Substitutions in a nanobody against an Arc family DNA-binding protein

A tyrosine in a loop just beyond a helix was the most distinctive residue of the site, lying where two of the starting nanobody's binding loops met the target. That target was an Arc family DNA-binding protein from Eubacteriales, possibly a single domain of it. Every structure and binding outcome described here was predicted by computation, and none was measured.

Target sequence: MAFKKKEDAIAYQNKYIAKTYDRINLVVPKGEKARIKSHADECGESVNAFINRAIQNQMEQDDECHEE

Starting nanobody: EVQLLESGGGLVQPGGSLRLSCAASGRSLSGFTMAWFRQAPGKERELVSEISSNGRTIYADSVKGRFTISRDNSKNTLYLQMNSLKPEDTAVYYCNALWLDVDYIEGYWGQGTLVTVSS

Predicted starting complex, target first:
């Protein structure tokens, strides 16, 4: 049963996003959003995906510092 | 614009296996979060499995250990390996591609492929 209307598909997608993902309000210095976007574009990913990858990498790095 | 085309559905006996494919065209799947959803008659569409652009996976509890999601960005294709199929897995399976970004969201759906698990 495919969606009968495009608006139903959009509504379902938004409902799934709201249920599945948390939101974080991030601020960066003026000009940095554009720099981050350029970097993410070069990597073939969204800004959101790049930030999440960077967070995960940093957390893994920090965890390694706490290990003997 | 992304177009998604599912294939691999069919009729299978309980305990059997199927492999679903979702071929994308129009844009590279790189950077997208990809997912399989399913909808049985009279029920709401539900998540089966999701795979992020960096390879992290989520599975619905009902399919854990039986289904495996994977992606091959070089072939622009998403896969779902379904093992130990049960009658309750009977549904239309839909491919979903989600570009979730800070400024905008893009979501794309395939038309679905029917999986029937019946003796």
């Amino acid at each position: 049963m495919a969606f009968k209307k495009k608006e139903d598909a959009i509504a379902y997608q938004n409902k799934y996003i709201a249920k599945t993902y948390d939101r974080i309000n991030l601020v960066v210095p003026k000009g940095e959003k554009a720099r981050i976007k350029s970097h993410a574009d070069e990597c073939g990913e969204s800004v959101n995906a790049f930030i999440n990858r960077a967070i995960q990498n940093q957390m893994e790095q920090d965890d390694e510092c706490h290990e003997e | 614009e992304v177009q998604l085309l599912e294939s691999g559905g069919g009729l299978v006996q309980p305990g059997g296996s199927l492999r679903l494919s979702c071929a994308a065209s129009g844009r590279s799947l790189s950077g997208f979060t990809m997912a399989w959803f399913r909808q049985a008659p009279g029920k709401e569409r539900e998540l089966v499995s999701e795979i992020s652009s960096n390879g992290r996976t989520i599975y619905a509890d009902s399919v854990k250990g039986r289904f495996t999601i994977s992606r091959d960005n070089s072939k622009n294709t998403l896969y779902l390996q379904m093992n130990s199929l049960k009658p309750e897995d009977t549904a239309v399976y839909y491919c979903n591609a989600l570009w979730l970004d800070v400024d905008y969201i893009e979501g794309y759906w395939g038309q679905g492929t029917l999986v029937t698990v019946s003796s």

Residues were numbered sequentially along each chain, with no antibody numbering scheme. The tyrosine was the target's Y21, which accepted or donated a hydrogen bond with E50 of the binder's CDR2 and touched L100 of its CDR3. The binder's framework covered the target's F3, Y12 and Y16, while CDR3 stretched from the target's Q13 and I17 across to E45 through N48. Each candidate was made from the running best and compared with it, beginning with the starting nanobody.

V102Y, in CDR3, was predicted to bind more tightly. The binder's valine had rested against the target's V47 and N48, whereas the tyrosine lay against V47 and K33. A broad ring can cover both a valine and the hydrocarbon stem of a lysine, which may explain the gain. It came despite the loss of a salt bridge from the binder's D103 to the target's K33, and of a hydrogen bond from the binder's Y94 to the backbone of the target's A2. This candidate became the running best.

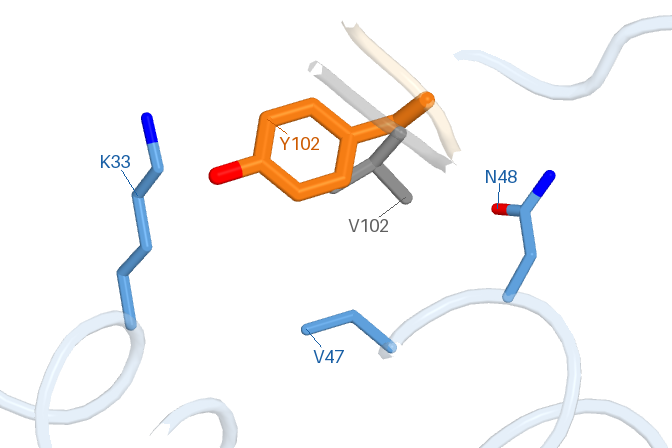
V102Y near the target's K33, V47 and N48, with the old side chain in gray, the new one in orange and target residues in blue. The close-ups each come from a single predicted structure, whose polar contacts are dashed; the description keeps to bonds found in a majority of the models.

With N54T, in CDR2, predicted binding was essentially unchanged. Both asparagine and threonine hydrogen-bonded to the target's Q56, and threonine added contact with the target's R53. Either small polar side chain seemed adequate here, and the extra contact brought no clear benefit. The running best kept N54.

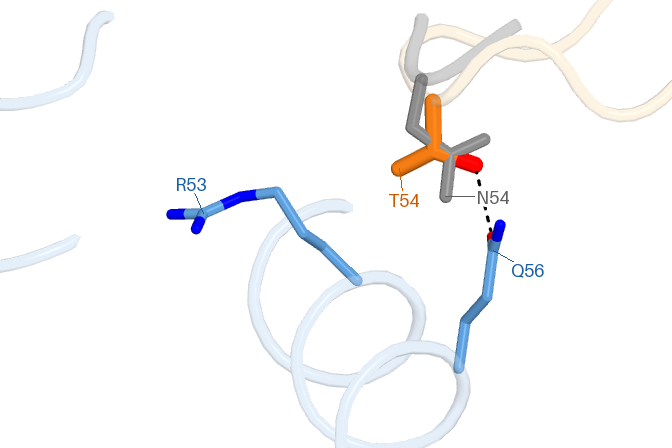
N54T alongside R53 and Q56 of the target.

D101N, in CDR3, was predicted to impair binding. Like the aspartate, the asparagine touched the target's S46 and hydrogen-bonded to the backbone of V47 and N48, but it no longer nestled against V47. The binder's Y94 regained its bond to the target's A2 backbone. V47 and N48 begin a helix, where exposed backbone NH groups favor a negative charge, so a neutral amide probably made a poorer partner than a carboxylate. D101 stayed.

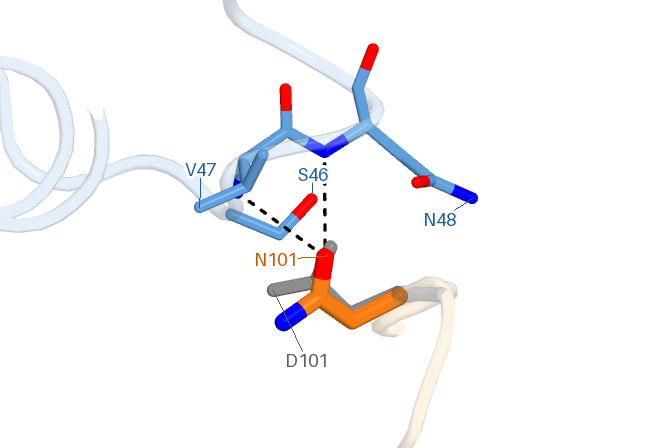
D101N shown with the target's S46, V47 and N48.

Predicted binding was much weaker with Y102K. The tyrosine had covered the target's K33 and V47, but the lysine candidate yielded no reliable bound arrangement from which to read contacts. A plausible reason was that it traded the ring for a flexible, charged chain, unsuited to both the nonpolar V47 and the like-charged K33. It was set aside.

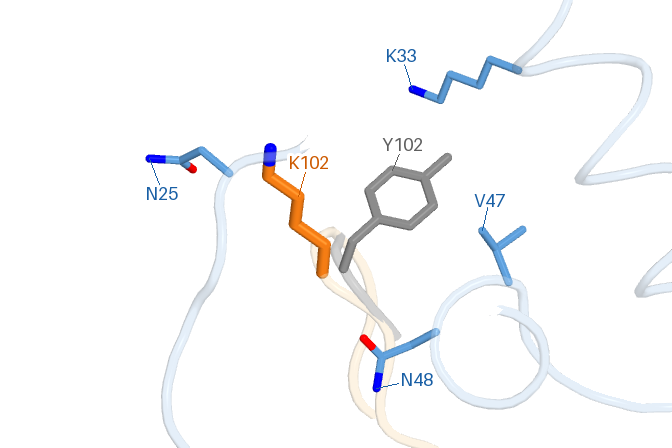
Y102K among the target's N25, K33, V47 and N48.

E50P, in CDR2, was predicted to bind far more weakly. The glutamate had hydrogen-bonded to the target's Y16 and Y21, and with proline the complex could not be modelled with confidence. Proline has no side-chain group to accept a bond from a tyrosine hydroxyl, and it may also have distorted the binder's strand. E50 was retained.

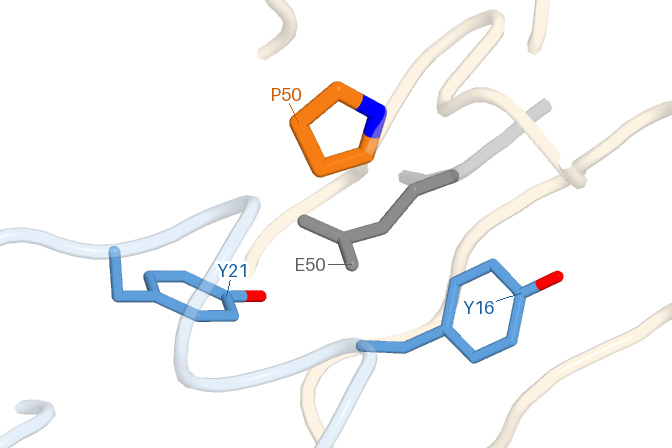
E50P facing the target's Y16 and Y21.

For G31N, in CDR1, predicted binding was weaker. The glycine had only grazed the target's G44 and E45, while the asparagine formed a hydrogen bond to the G44 backbone. Elsewhere, the binder's Y94 recovered its bond to the target's A2 and D101 gained contact with the target's N48, but the backbone of the binder's L100 lost its bond to the target's S46. A side chain here may have disturbed the close fit against this target loop. Glycine remained.

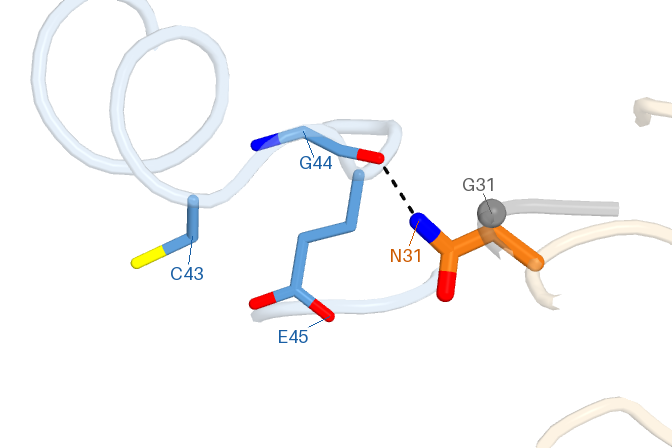
G31N next to C43, G44 and E45 of the target.

W99R, in CDR3, was predicted to weaken binding. Tryptophan had spanned the target's E45 and S46, whereas arginine touched only S46 and formed no salt bridge with E45. Hydrogen bonds from the binder's E50 to the target's Y21, and from the binder's L100 backbone to the target's S46, also disappeared. The rigid indole probably helped seat its neighbors as well as covering the target loop, so the running best kept a residue with more than a local role.

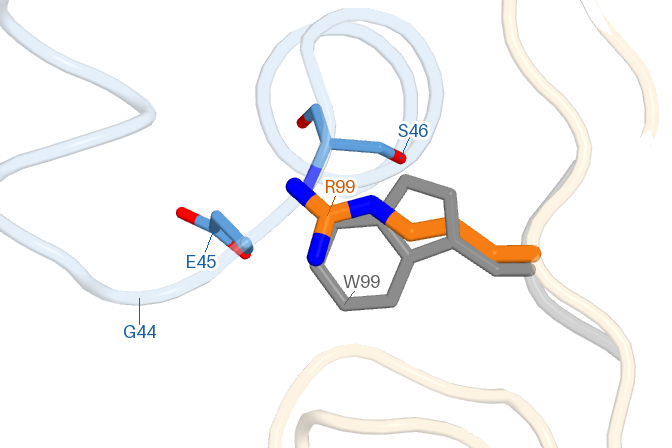
W99R beside the target's G44, E45 and S46.

L100H, in CDR3, was predicted to impair binding severely. The leucine had fitted against the target's I17 and Y21, with its backbone bonded to S46. No dependable placement of the binder emerged with histidine. That result suggested a largely nonpolar spot, where a flat, polar imidazole could not stand in for a branched hydrocarbon. L100 was kept.

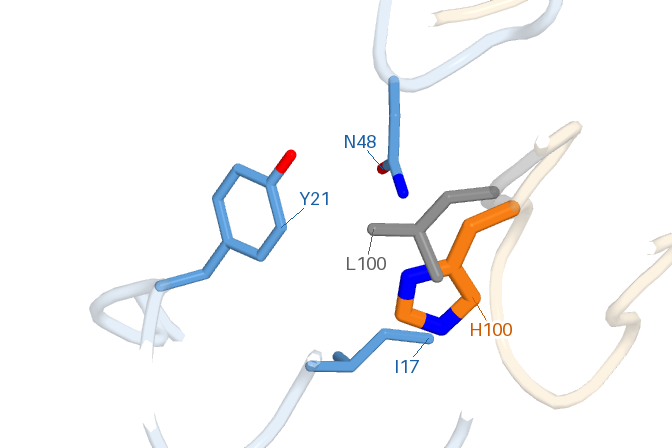
L100H with the target's I17, Y21 and N48.

Predicted binding was stronger with T33I, in CDR1. Threonine had scarcely reached the target's Y21, and isoleucine made solid contact with it. The binder's E50 also settled against the target's Y16, and the binder's Y94 again bonded to the target's A2 backbone. Isoleucine preserves the branching of threonine while adding nonpolar bulk, which likely suited the tyrosine ring. The running best now carried T33I + V102Y.

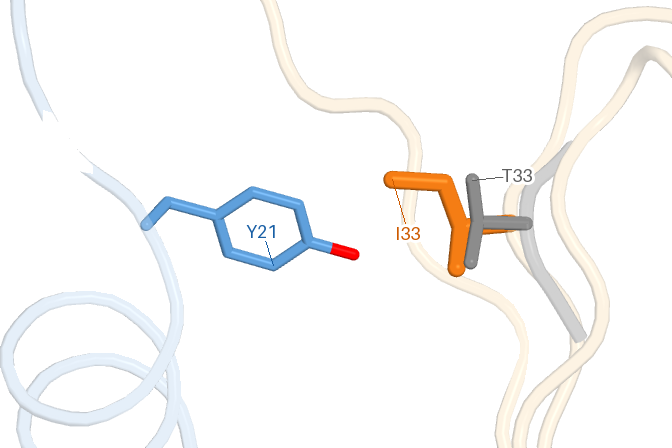
T33I next to the target's Y21.

E50Y was predicted to bind much more weakly. The glutamate had been touching the target's Y16 and hydrogen-bonding to both Y16 and Y21, and its replacement left no credible model of the complex. Although tyrosine can form hydrogen bonds, it is bulky and uncharged. Together with the proline result, this pointed to a need for a carboxylate that could serve both target hydroxyls. The substitution was dropped.

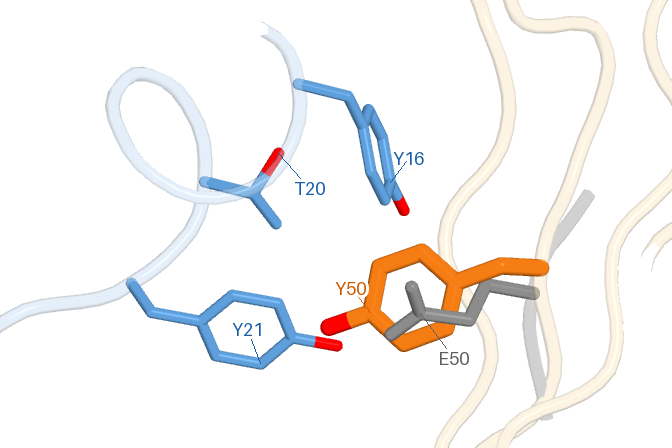
E50Y shown with Y16, T20 and Y21 of the target.

G31H gave weaker predicted binding. Where glycine had brushed the target's G44, E45 and A49, histidine pressed against G44 and E45 and hydrogen-bonded to the backbone of C43. Those added contacts did not explain the decline. As with asparagine, the cost may have lain in crowding, or in losing the backbone freedom of glycine. The running best was unchanged.

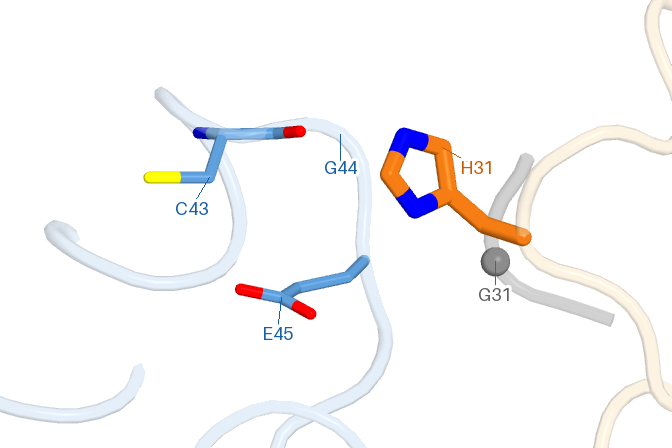
G31H by the target's C43, G44 and E45.

I105Y, in CDR3, was predicted to improve binding. Isoleucine had touched only the target's I17. Tyrosine extended along the helix over Q13, N14 and I17, hydrogen-bonding to N14 and to the backbone of I10. The binder's W109 regained a bond to the target's Q13, while the binder's E50 lost its close packing with the target's Y16. A long ring with a polar tip appeared well matched to this partly polar helix face. The running best became T33I + V102Y + I105Y.

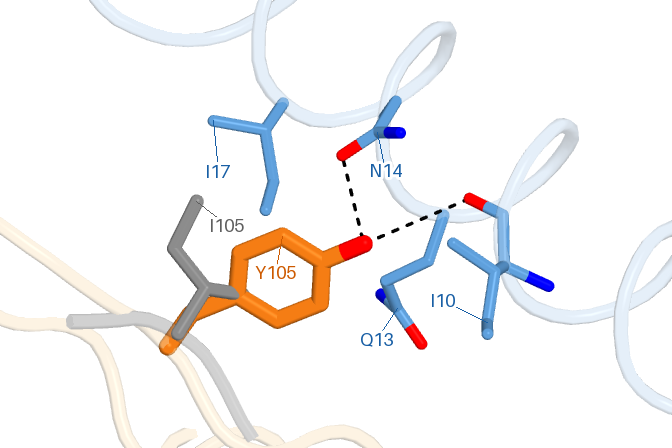
I105Y along the target's I10, Q13, N14 and I17.

With I33P, predicted binding was far weaker. Isoleucine had leaned on the target's Y21, but proline hardly met it, and the binder's Y105 lost its bond to the target's I10 backbone. Like threonine, proline seemed too short to cover the ring, and its constrained backbone may have added a further penalty. I33 stayed in place.

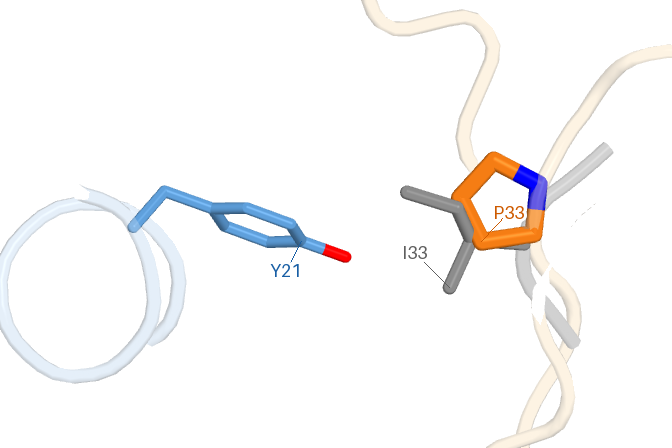
I33P opposite the target's Y21.

Y102D was predicted to impair binding greatly. In the running best, the tyrosine lay against the target's K33 and V47, hydrogen-bonded to K33, and used its own backbone to bond to the target's R23. Aspartate preserved only that backbone bond and made no salt bridge with K33. With both lysine and aspartate faring poorly, uncharged bulk looked more important here than charge pairing. Y102 was retained.

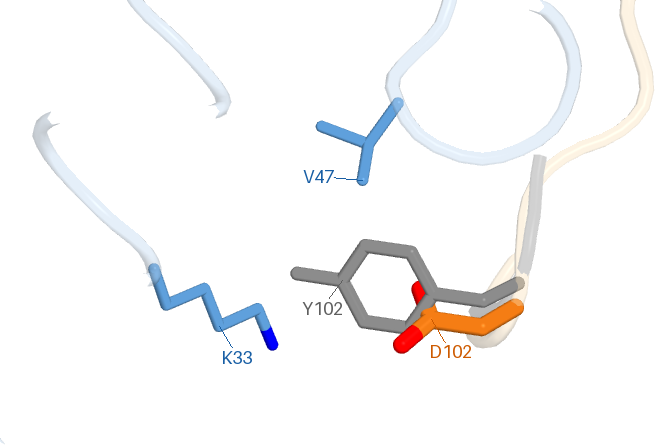
Y102D near K33 and V47 of the target.

G107Y, in CDR3, was predicted to bind more weakly. Glycine had made only glancing contact with the target's Q13. Tyrosine covered A9, I10 and Q13 and bonded to the I10 backbone, and a salt bridge appeared between the binder's E44 and the target's K15. However, the binder's Y105 lost its own bond to I10, and the binder's L98 and Y94 lost packing with the target's Q13 and A2, respectively. The new ring seemed to compete for surface that was already well used, and it was not carried forward.

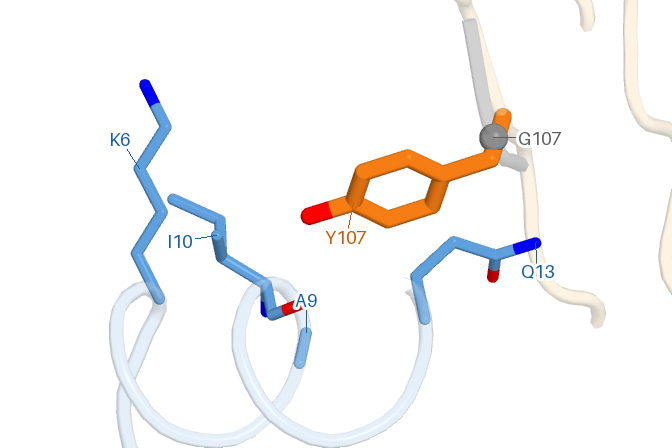
G107Y with the target's K6, A9, I10 and Q13.

Predicted binding was much weaker for Y105L. Leucine retained contact with the target's I17 but gave up the tyrosine's coverage of Q13 and N14 and its hydrogen bonds to N14 and the I10 backbone. This resembled the earlier isoleucine, supporting the inference that an aliphatic side chain lacked the reach and polar tip for this face. Y105 remained.

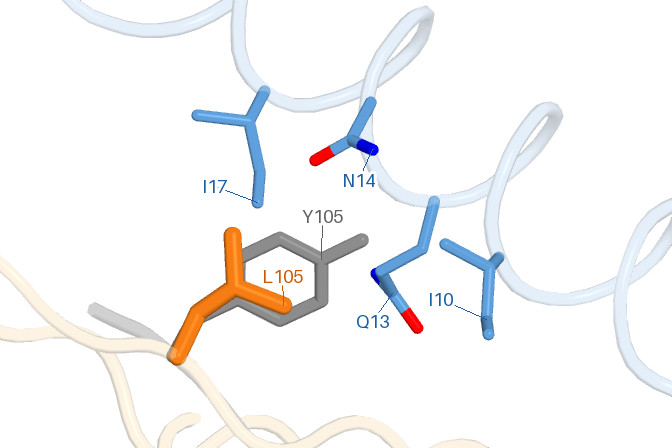
Y105L beside the target's I10, Q13, N14 and I17.

G31D was predicted to bind far more weakly. Glycine had sat lightly by the target's G44 and E45, whereas aspartate came up against E45. Asparagine and histidine had already suggested that an added side chain was costly here, and repulsion between the carboxylates could account for the larger penalty. The running best kept G31.

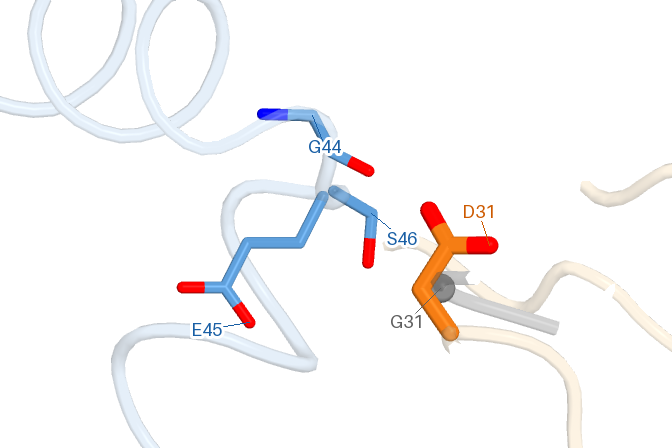
G31D next to the target's G44, E45 and S46.

Y102H also lowered predicted binding. Histidine held the backbone bond to the target's R23 and the contact with V47, but lost both the packing and the hydrogen bond with K33. Its smaller ring apparently did part of the tyrosine's job, consistent with a milder loss than for lysine or aspartate. The tyrosine was kept.

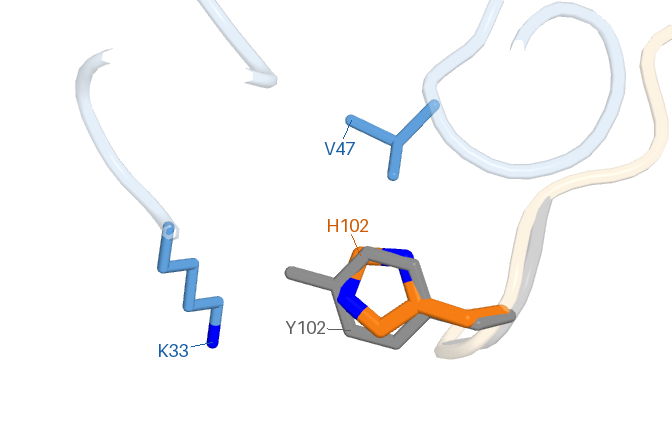
Y102H shown with the target's K33 and V47.

The best design overall carried T33I + V102Y + I105Y. It was predicted to bind much more tightly than the starting nanobody, although confidence in its modelled interface was only moderate.

Final nanobody: EVQLLESGGGLVQPGGSLRLSCAASGRSLSGFIMAWFRQAPGKERELVSEISSNGRTIYADSVKGRFTISRDNSKNTLYLQMNSLKPEDTAVYYCNALWLDYDYYEGYWGQGTLVTVSS

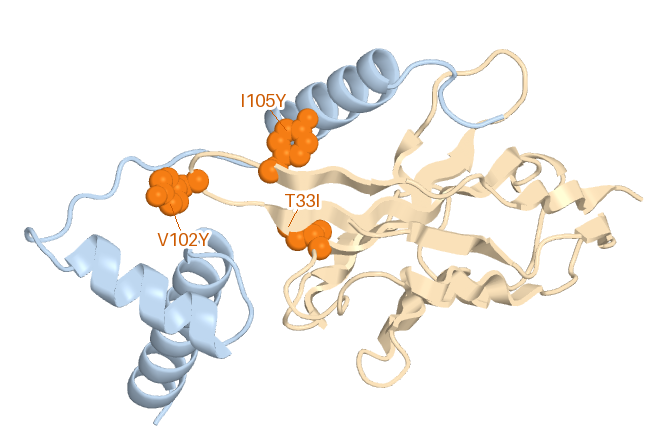
The whole final complex, with the target in pale blue, the binder in pale orange and the side chains changed from the start as orange spheres.

The predictions favored a binder that covered the target's Y21 with branched nonpolar side chains, I33 and L100, the latter also reaching the target's I17. They favored carboxylates at two polar sites: the binder's E50 for the target's Y16 and Y21 hydroxyls, and the binder's D101 for the backbone of the target's V47 and N48. Large aromatics suited the remaining CDR3 sites tested for them, with W99 over the target's E45 and S46, Y102 over its K33 and V47, and Y105 along its I10 to I17 helix face, though not at binder position 107. The binder's framework residues F37, R45, L47 and W109 covered the target's F3, Y12 and Y16, but were never varied.

The predictions disfavored proline at binder positions 33 and 50, tyrosine at 50, arginine at 99, histidine at 100, a neutral amide at 101, charged residues or a smaller ring at 102, and aliphatic residues at 105. Glycine was preferred over everything tried at 31 and 107, especially over an acid at 31 beside the target's E45. Added contacts were favored where a side chain matched the local surface, and did not make up for disturbing the interactions around it.